Nanobody variants against the glycosyltransferase TuaH

This site on TuaH, a teichuronic acid biosynthesis glycosyltransferase from Pseudomonadota, posed a problem of mixed chemistry. Its loops and helices placed aromatic and aliphatic side chains among charged ones, so a binder had to cover greasy surface without stranding polar groups away from water. Every structure here was predicted, and every statement about binding was inferred from those models, with nothing measured.

The target sequence: MLVVGKPSALAGLLLQRLPHCPSLYDAMDDFPAFYTGFSRASLARWERLIAQRVDVIWASSSGINAQWRGYRDDVHLVHNGLDLAAVLGIQPAPTSSTRKVFGYVGTMAFWFDWGWVAALALARPHDEIRLIGPVFEPAAHQLPPNVVLLPACDHGAALQAMAEFDVGLIPFKPNVLTASVDPIKYYEYRALALPVISTDFGEMHCRSDLPGVFISHSLTDLAALAEAALCCERDADEAHAFALQHSWEARFDATKLHS

The starting nanobody: EVQLVESGGGLVQPGGSLRLSCAASGFSSYGIYWIGWVRRAPGKGEELVARIIEGYGDTYYADSVKGRFTISADISKNTAYLQMNSLRVEDTAVYYCARGSFGDIEDPPFDIWGQGTLVTVSS

Predicted structure:
Amino acid sequence: MLVVGKPSALAGLLLQRLPHCPSLYDAMDDFPAFYTGFSRASLARWERLIAQRVDVIWASSSGINAQWRGYRDDVHLVHNGLDLAAVLGIQPAPTSSTRKVFGYVGTMAFWFDWGWVAALALARPHDEIRLIGPVFEPAAHQLPPNVVLLPACDHGAALQAMAEFDVGLIPFKPNVLTASVDPIKYYEYRALALPVISTDFGEMHCRSDLPGVFISHSLTDLAALAEAALCCERDADEAHAFALQHSWEARFDATKLHS
Amino acid sequence: EVQLVESGGGLVQPGGSLRLSCAASGFSSYGIYWIGWVRRAPGKGEELVARIIEGYGDTYYADSVKGRFTISADISKNTAYLQMNSLRVEDTAVYYCARGSFGDIEDPPFDIWGQGTLVTVSS
């Protein structure tokens, strides 16, 4: 099977030269949106040519799915999935009754909204904002003293660290580059029974009515949003069912690839 | 296979200028890329100096180099450049070109690294 993850002239050529090989376009992002002018138009043209030639398209988000269903009928919405075995091995930690932990595990690069994190820290000055992972693009100014930066760790240690959070954070900048993102952190936090506070980007925009999900639209309501998230009841049975439903095994069973 | 080859390093006096080049070979792609320069000074960790998202033109500069360094890319030549002006002794480091491609935003931003080029700033 040929899997095309990015639009390119090479991918188009391979599809032309191997017409009997089953093929899939894994449409994870709006690739032309990262380009302007001539480069954007050229990339969009290559993407359309690839989409015309592949047997099946997987769209990772609702926006990408709607985009490609305008051109083809055989488009499948396939959200990101969990490593079920890794998540089931994690024991939830007891929550603190006095000092709460609002946590993020991941890379802090151009998508990370430091201003939003600082605003949350100021809204909860007696709680901890715990950020675990590599910092590629640091904050432009000094962070509040309750923001704790910890070094990167492997995936298993990252899941254990998430179990110590009271609330999981997805503080990504809502812009054209994040508009098609389905964050794996949503699935990981919810599978660990954590309430989630997210900025309003990508697939998180579609999740505002889901259990345990709290979407931030401005900096002015963070105190109220944080309190609502802390009051959210954690349900281990709901989290287990969620983990089963959103595993990669469940994703592949639901799509039933036919070549 | 993609390889990154840096050039343009060397010895320069304080206040001088250098232009680093990072040529990519072995793969031509219309994909989304960001290219960065990371430096490692003696006895110090790694510092992301500058980053550009190819085609989109969004840039990042470390505070230590803002106003002195300029990152650019020539897509037709598969080459990124770091123009380094008003060099200081503390800019002495090995400079690595690094490239990432758009995929899962939550992954590490760089996955392909050059060999590095030494820049020495001394009188």

Residues were numbered sequentially along each chain, without an antibody numbering scheme. Each variant was made from, and compared with, the best design up to that point, called the working design.

Y30→V replaced a CDR1 tyrosine that lay against target S8, A9 and W46. Computed binding was essentially unchanged, and the tyrosine stayed. Valine made no lasting contact with the target, which suggested that the ring's packing was worth little.

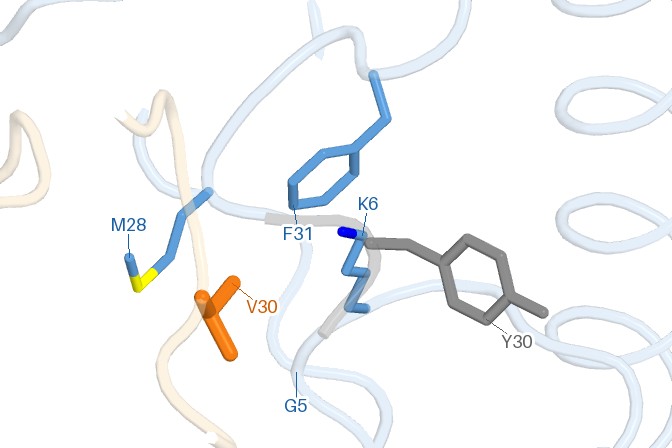
Y30→V near target G5, K6, M28 and F31, with the old binder overlaid on the new pose, the old side chain gray, the new one orange and target residues blue. Here and below, any dashes link polar atoms that lie close in one sampled model; the description keeps to bonds found in a majority of the models.

In CDR3, S101→D changed a serine that hydrogen-bonded to target K6. The variant scored level with the working design and was set aside. Aspartate formed a salt bridge with the same lysine, but the attraction may only have repaid the cost of drawing the charges out of water.

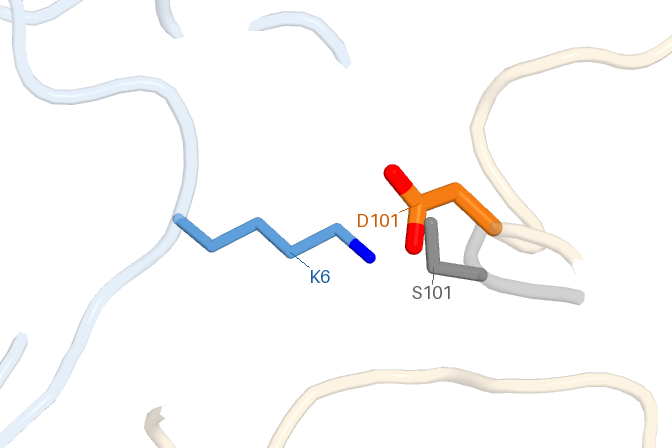
S101→D beside target K6.

I105→L moved the branch point of a CDR3 side chain that rested on target W111 and V181. It made no appreciable difference to computed binding and was not kept. Leucine touched both residues too, so this hydrophobic patch appeared to accept either shape.

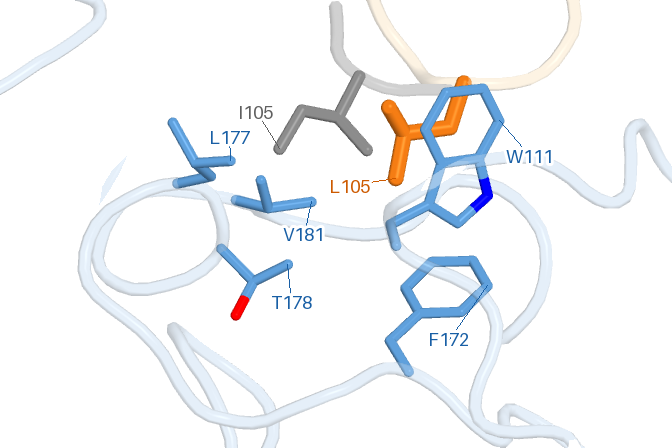
I105→L among target W111, F172, L177, T178 and V181.

F102→V removed a CDR3 ring that contacted target D29, F31 and F34. Computed binding went up, and this became the working design. Valine kept target F34 and reached target F110, while binder Y30 picked up target G5, D26 and M28. The smaller side chain may have fitted better between the aromatic rings, although the changes around it could also have contributed.

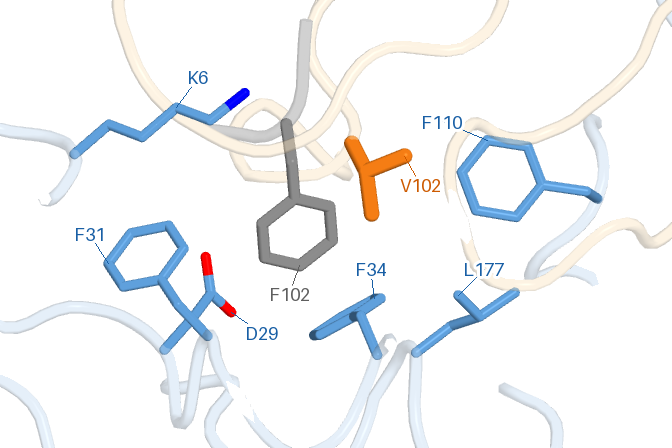
F102→V with target D29, F31, F34 and F110 among the surrounding residues.

I105→M altered the CDR3 isoleucine, which now lay against target F110, W111 and F172. The two designs scored about the same, so isoleucine remained. Methionine held those contacts and extended to target T178 and V181, but binder V102 lost target F34 and binder E106 lost target F172. The longer reach was perhaps offset by these losses.

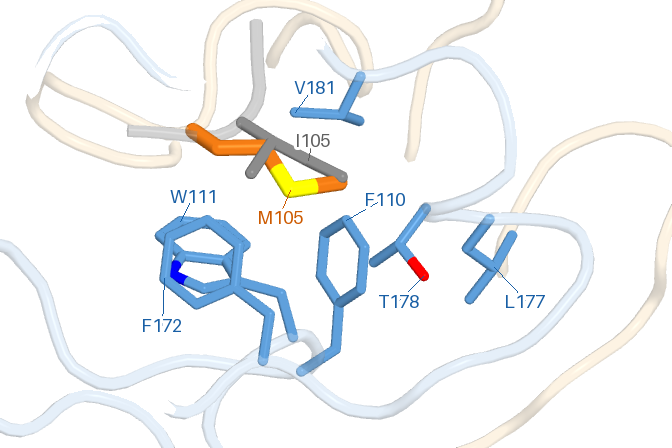
I105→M among target F110, W111, F172, L177, T178 and V181.

In CDR2, I53→F put a ring in place of an isoleucine that touched target F110 and L177. This variant scored below the working design and was dropped. Phenylalanine retained only L177, and the nanobody shifted on the target. The space probably suited a compact aliphatic group better than a broad, rigid one.

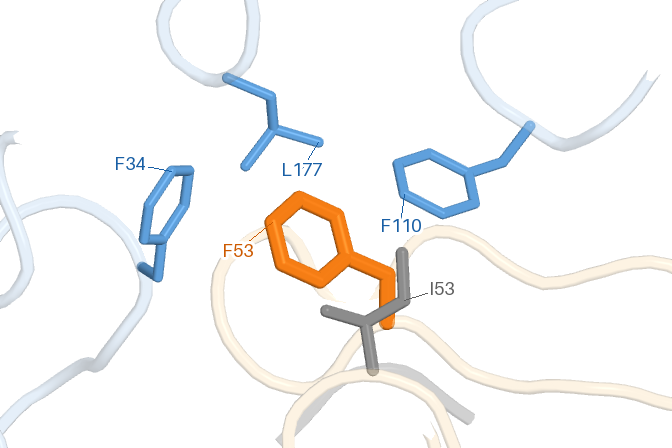
I53→F near target F34, F110 and L177.

I32→L reshaped a CDR1 residue nestled against target F31, F34 and Y35. Computed binding went down, and isoleucine was retained. Leucine packed against F34 alone, though its backbone hydrogen-bonded to Y35. Its different branching may have fitted this aromatic cluster less well.

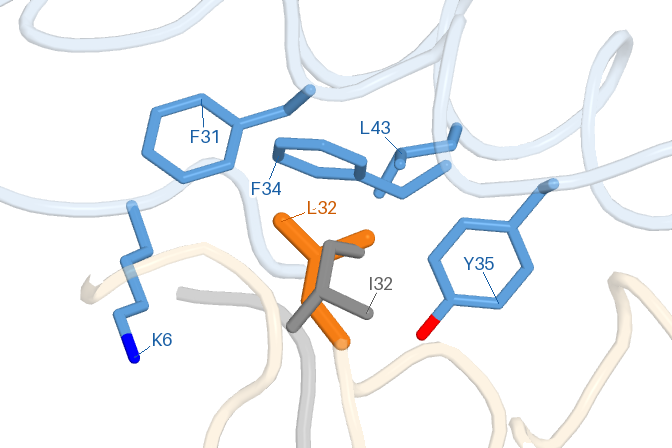
I32→L beside target K6, F31, F34, Y35 and L43.

R51→K exchanged one positive side chain for another at the CDR2 salt bridge to target E137. The variant scored far below the working design and was discarded. It could not be placed reliably on the target, leaving its contacts unknown. Charge alone seemed insufficient, possibly because lysine lacks the reach and the flat array of hydrogen-bond donors that arginine offers.

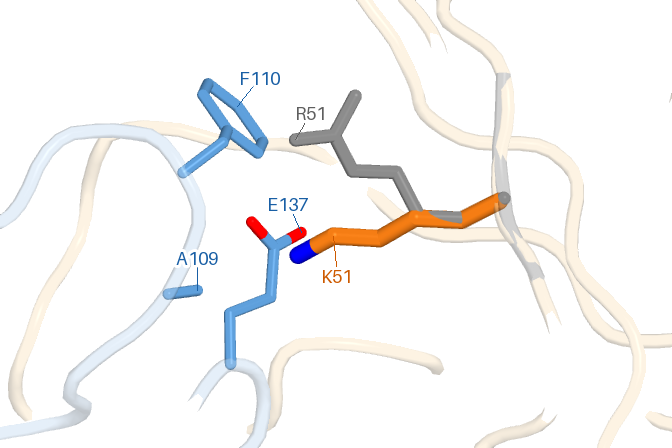
R51→K, overlaid on the earlier design's pose, near target A109, F110 and E137.

Y33→F took the hydroxyl from a CDR1 tyrosine that only grazed target K6. Computed binding fell, so the mutation was left behind. Phenylalanine brushed target Y35 in a shifted pose, and binder Y30 lost target G5, D26 and M28. The faint contacts at position 33 did not themselves explain the decline.

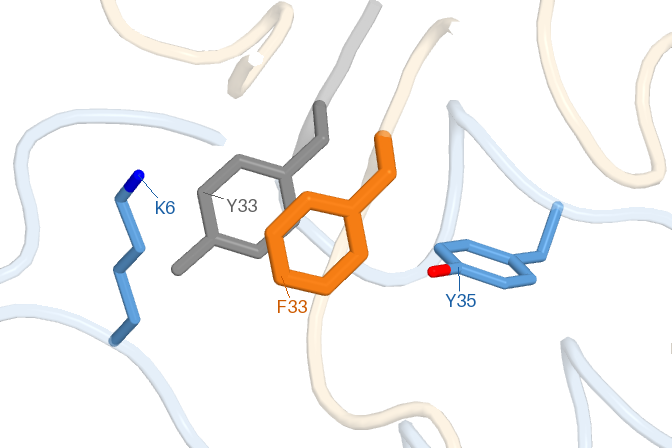
Y33→F near target K6 and Y35.

D104→N neutralized a CDR3 aspartate that had no persistent contact with the target. The variant scored above the working design and replaced it. Asparagine only skimmed target W111, but the pose moved. Binder Y30 left target G5, D26 and M28 for L43, and the backbones of binder Y30 and G31 hydrogen-bonded to target Y35. Shedding a charge near hydrophobic surface may have helped, though no direct contact accounted for the gain.

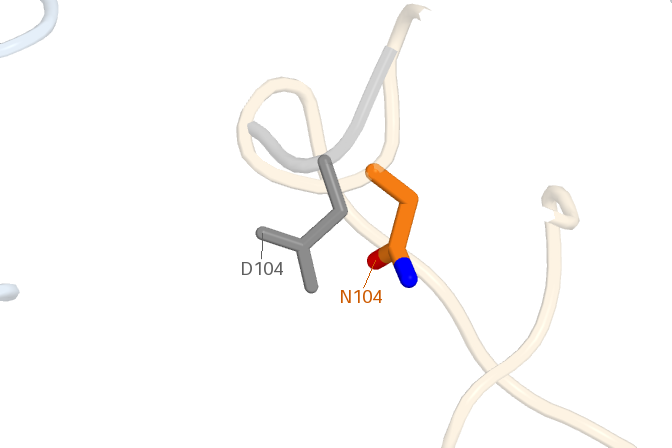
D104→N, with no target residue close enough to be drawn.

E106→K reversed the charge of a CDR3 glutamate that lay against target F172 and P183, hydrogen-bonded to the backbone of I184 and K185, and formed a salt bridge with K185. Computed binding went down steeply, and glutamate stayed. No dependable pose emerged for the variant. Lysine cannot accept hydrogen bonds from backbone amides with its side chain, and it would probably have been repelled by target K185.

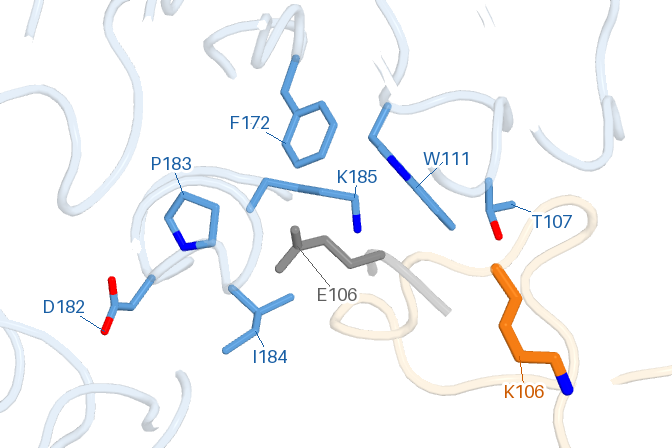
E106→K, overlaid on the earlier design's pose, with target residues including F172, P183, I184 and K185.

S101→D was tried again, now that the serine had no stable partner on the target. This time it scored below the working design and was not adopted. The salt bridge to target K6 formed again, while binder I105 lost target L177 and binder P109 lost target W111. The ion pair brought no net benefit in either setting, and here it may have come at the expense of CDR3 packing.

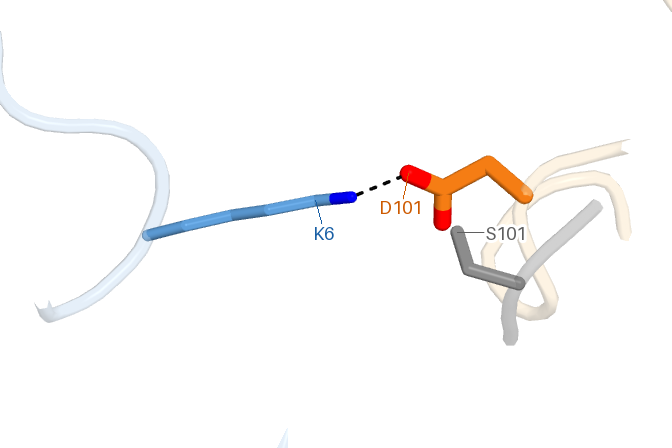
S101→D and the nearby target K6.

W34→F reduced the size of a CDR1 aromatic residue that leaned on target F110. Computed binding held roughly steady, and tryptophan was kept. Phenylalanine met the same partner despite a shift in pose, suggesting that a single ring could supply this contact.

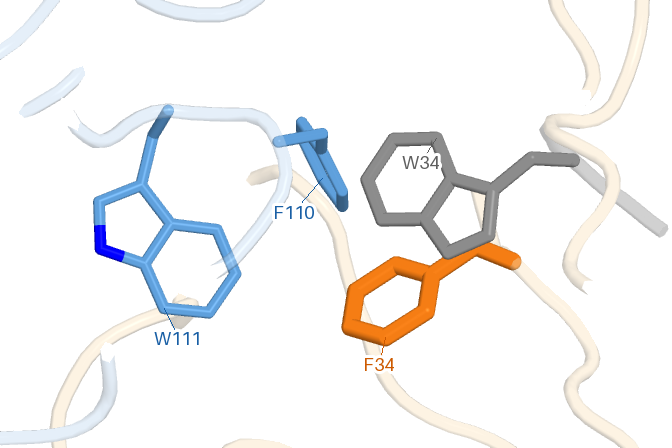
Binder W34→F beside target F110 and W111.

P108→N replaced a CDR3 proline in glancing contact with target T107 and F136. Computed binding rose, and the mutation joined the working design. Asparagine touched the same residues just as lightly, but binder D107 gained a backbone hydrogen bond to target T107, and binder L48 and F110 both settled against target F136. Releasing the proline's constraint on the backbone plausibly let the surrounding residues sit closer.

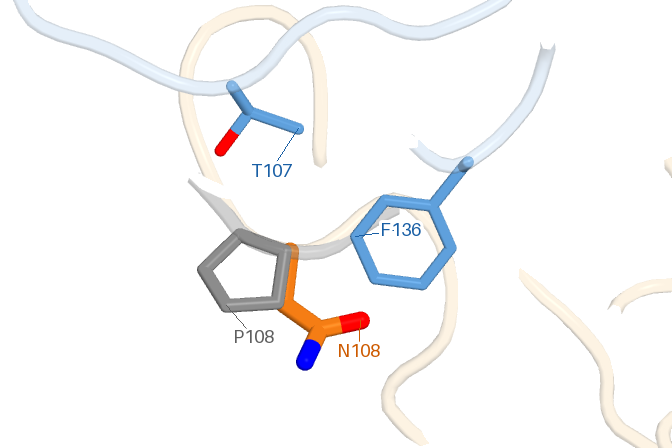
P108→N near target T107 and F136.

Y30→V was revisited with the tyrosine now resting on target Y35 and hydrogen-bonding to it through the backbone. The variant scored on a par with the working design, which stood unchanged. Valine preserved the backbone bond and gave up the packing, so the ring again looked dispensable.

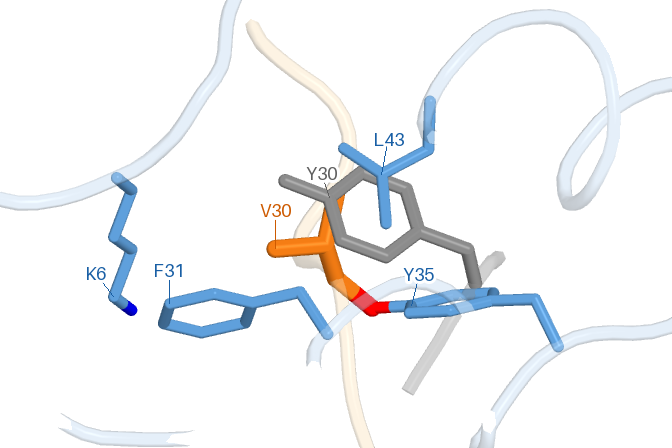
Y30→V near target K6, F31, Y35 and L43, with the old binder overlaid on the new pose.

I32→M put an unbranched chain in place of the CDR1 isoleucine, which by then touched target F34 and L177. Computed binding hardly moved, and the mutation was not carried forward. Methionine kept only L177, which binder I53 now also reached. Its flexibility may have allowed an accommodation that leucine could not make, although the two were tested in different working designs.

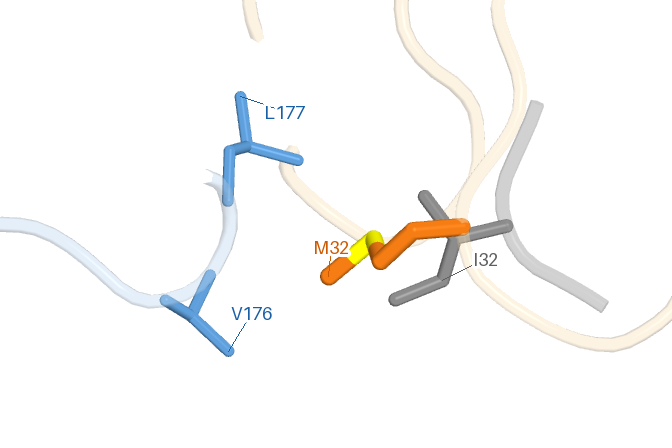
I32→M near target V176 and L177, with the old binder overlaid on the new pose.

The best design overall carried F102→V/D104→N/P108→N. It scored far above the start, and its interface was predicted with moderate confidence.

Its sequence: EVQLVESGGGLVQPGGSLRLSCAASGFSSYGIYWIGWVRRAPGKGEELVARIIEGYGDTYYADSVKGRFTISADISKNTAYLQMNSLRVEDTAVYYCARGSVGNIEDNPFDIWGQGTLVTVSS

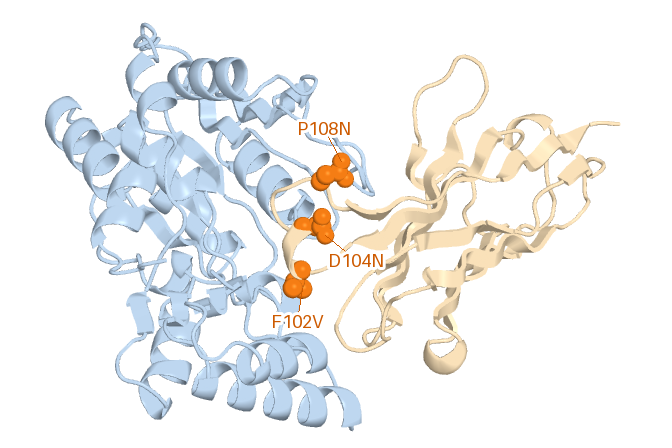
The whole final complex, with the target pale blue, the binder pale orange and the side chains of F102→V/D104→N/P108→N as orange spheres.

The predictions most strongly favored keeping two charged binder residues: R51 paired with target E137, and E106 hydrogen-bonded to the backbone of target I184 and K185. Much of the remaining interface was hydrophobic. Binder I32 and V102 covered target F34, binder W34 and I53 met target F110, and binder I105 and P109 lay on target W111. Binder L48, P109 and F110 gathered around target F136.

The models preferred compact aliphatic side chains to phenylalanine at binder positions 53 and 102, and asparagine to the original residues at 104 and 108, where direct contact was minimal. They accepted isoleucine or methionine at 32, tryptophan or phenylalanine at 34, several nonpolar shapes at 105, and valine at 30. They argued against leucine at 32, phenylalanine at 33 and aspartate at 101, and most of all against lysine at either 51 or 106.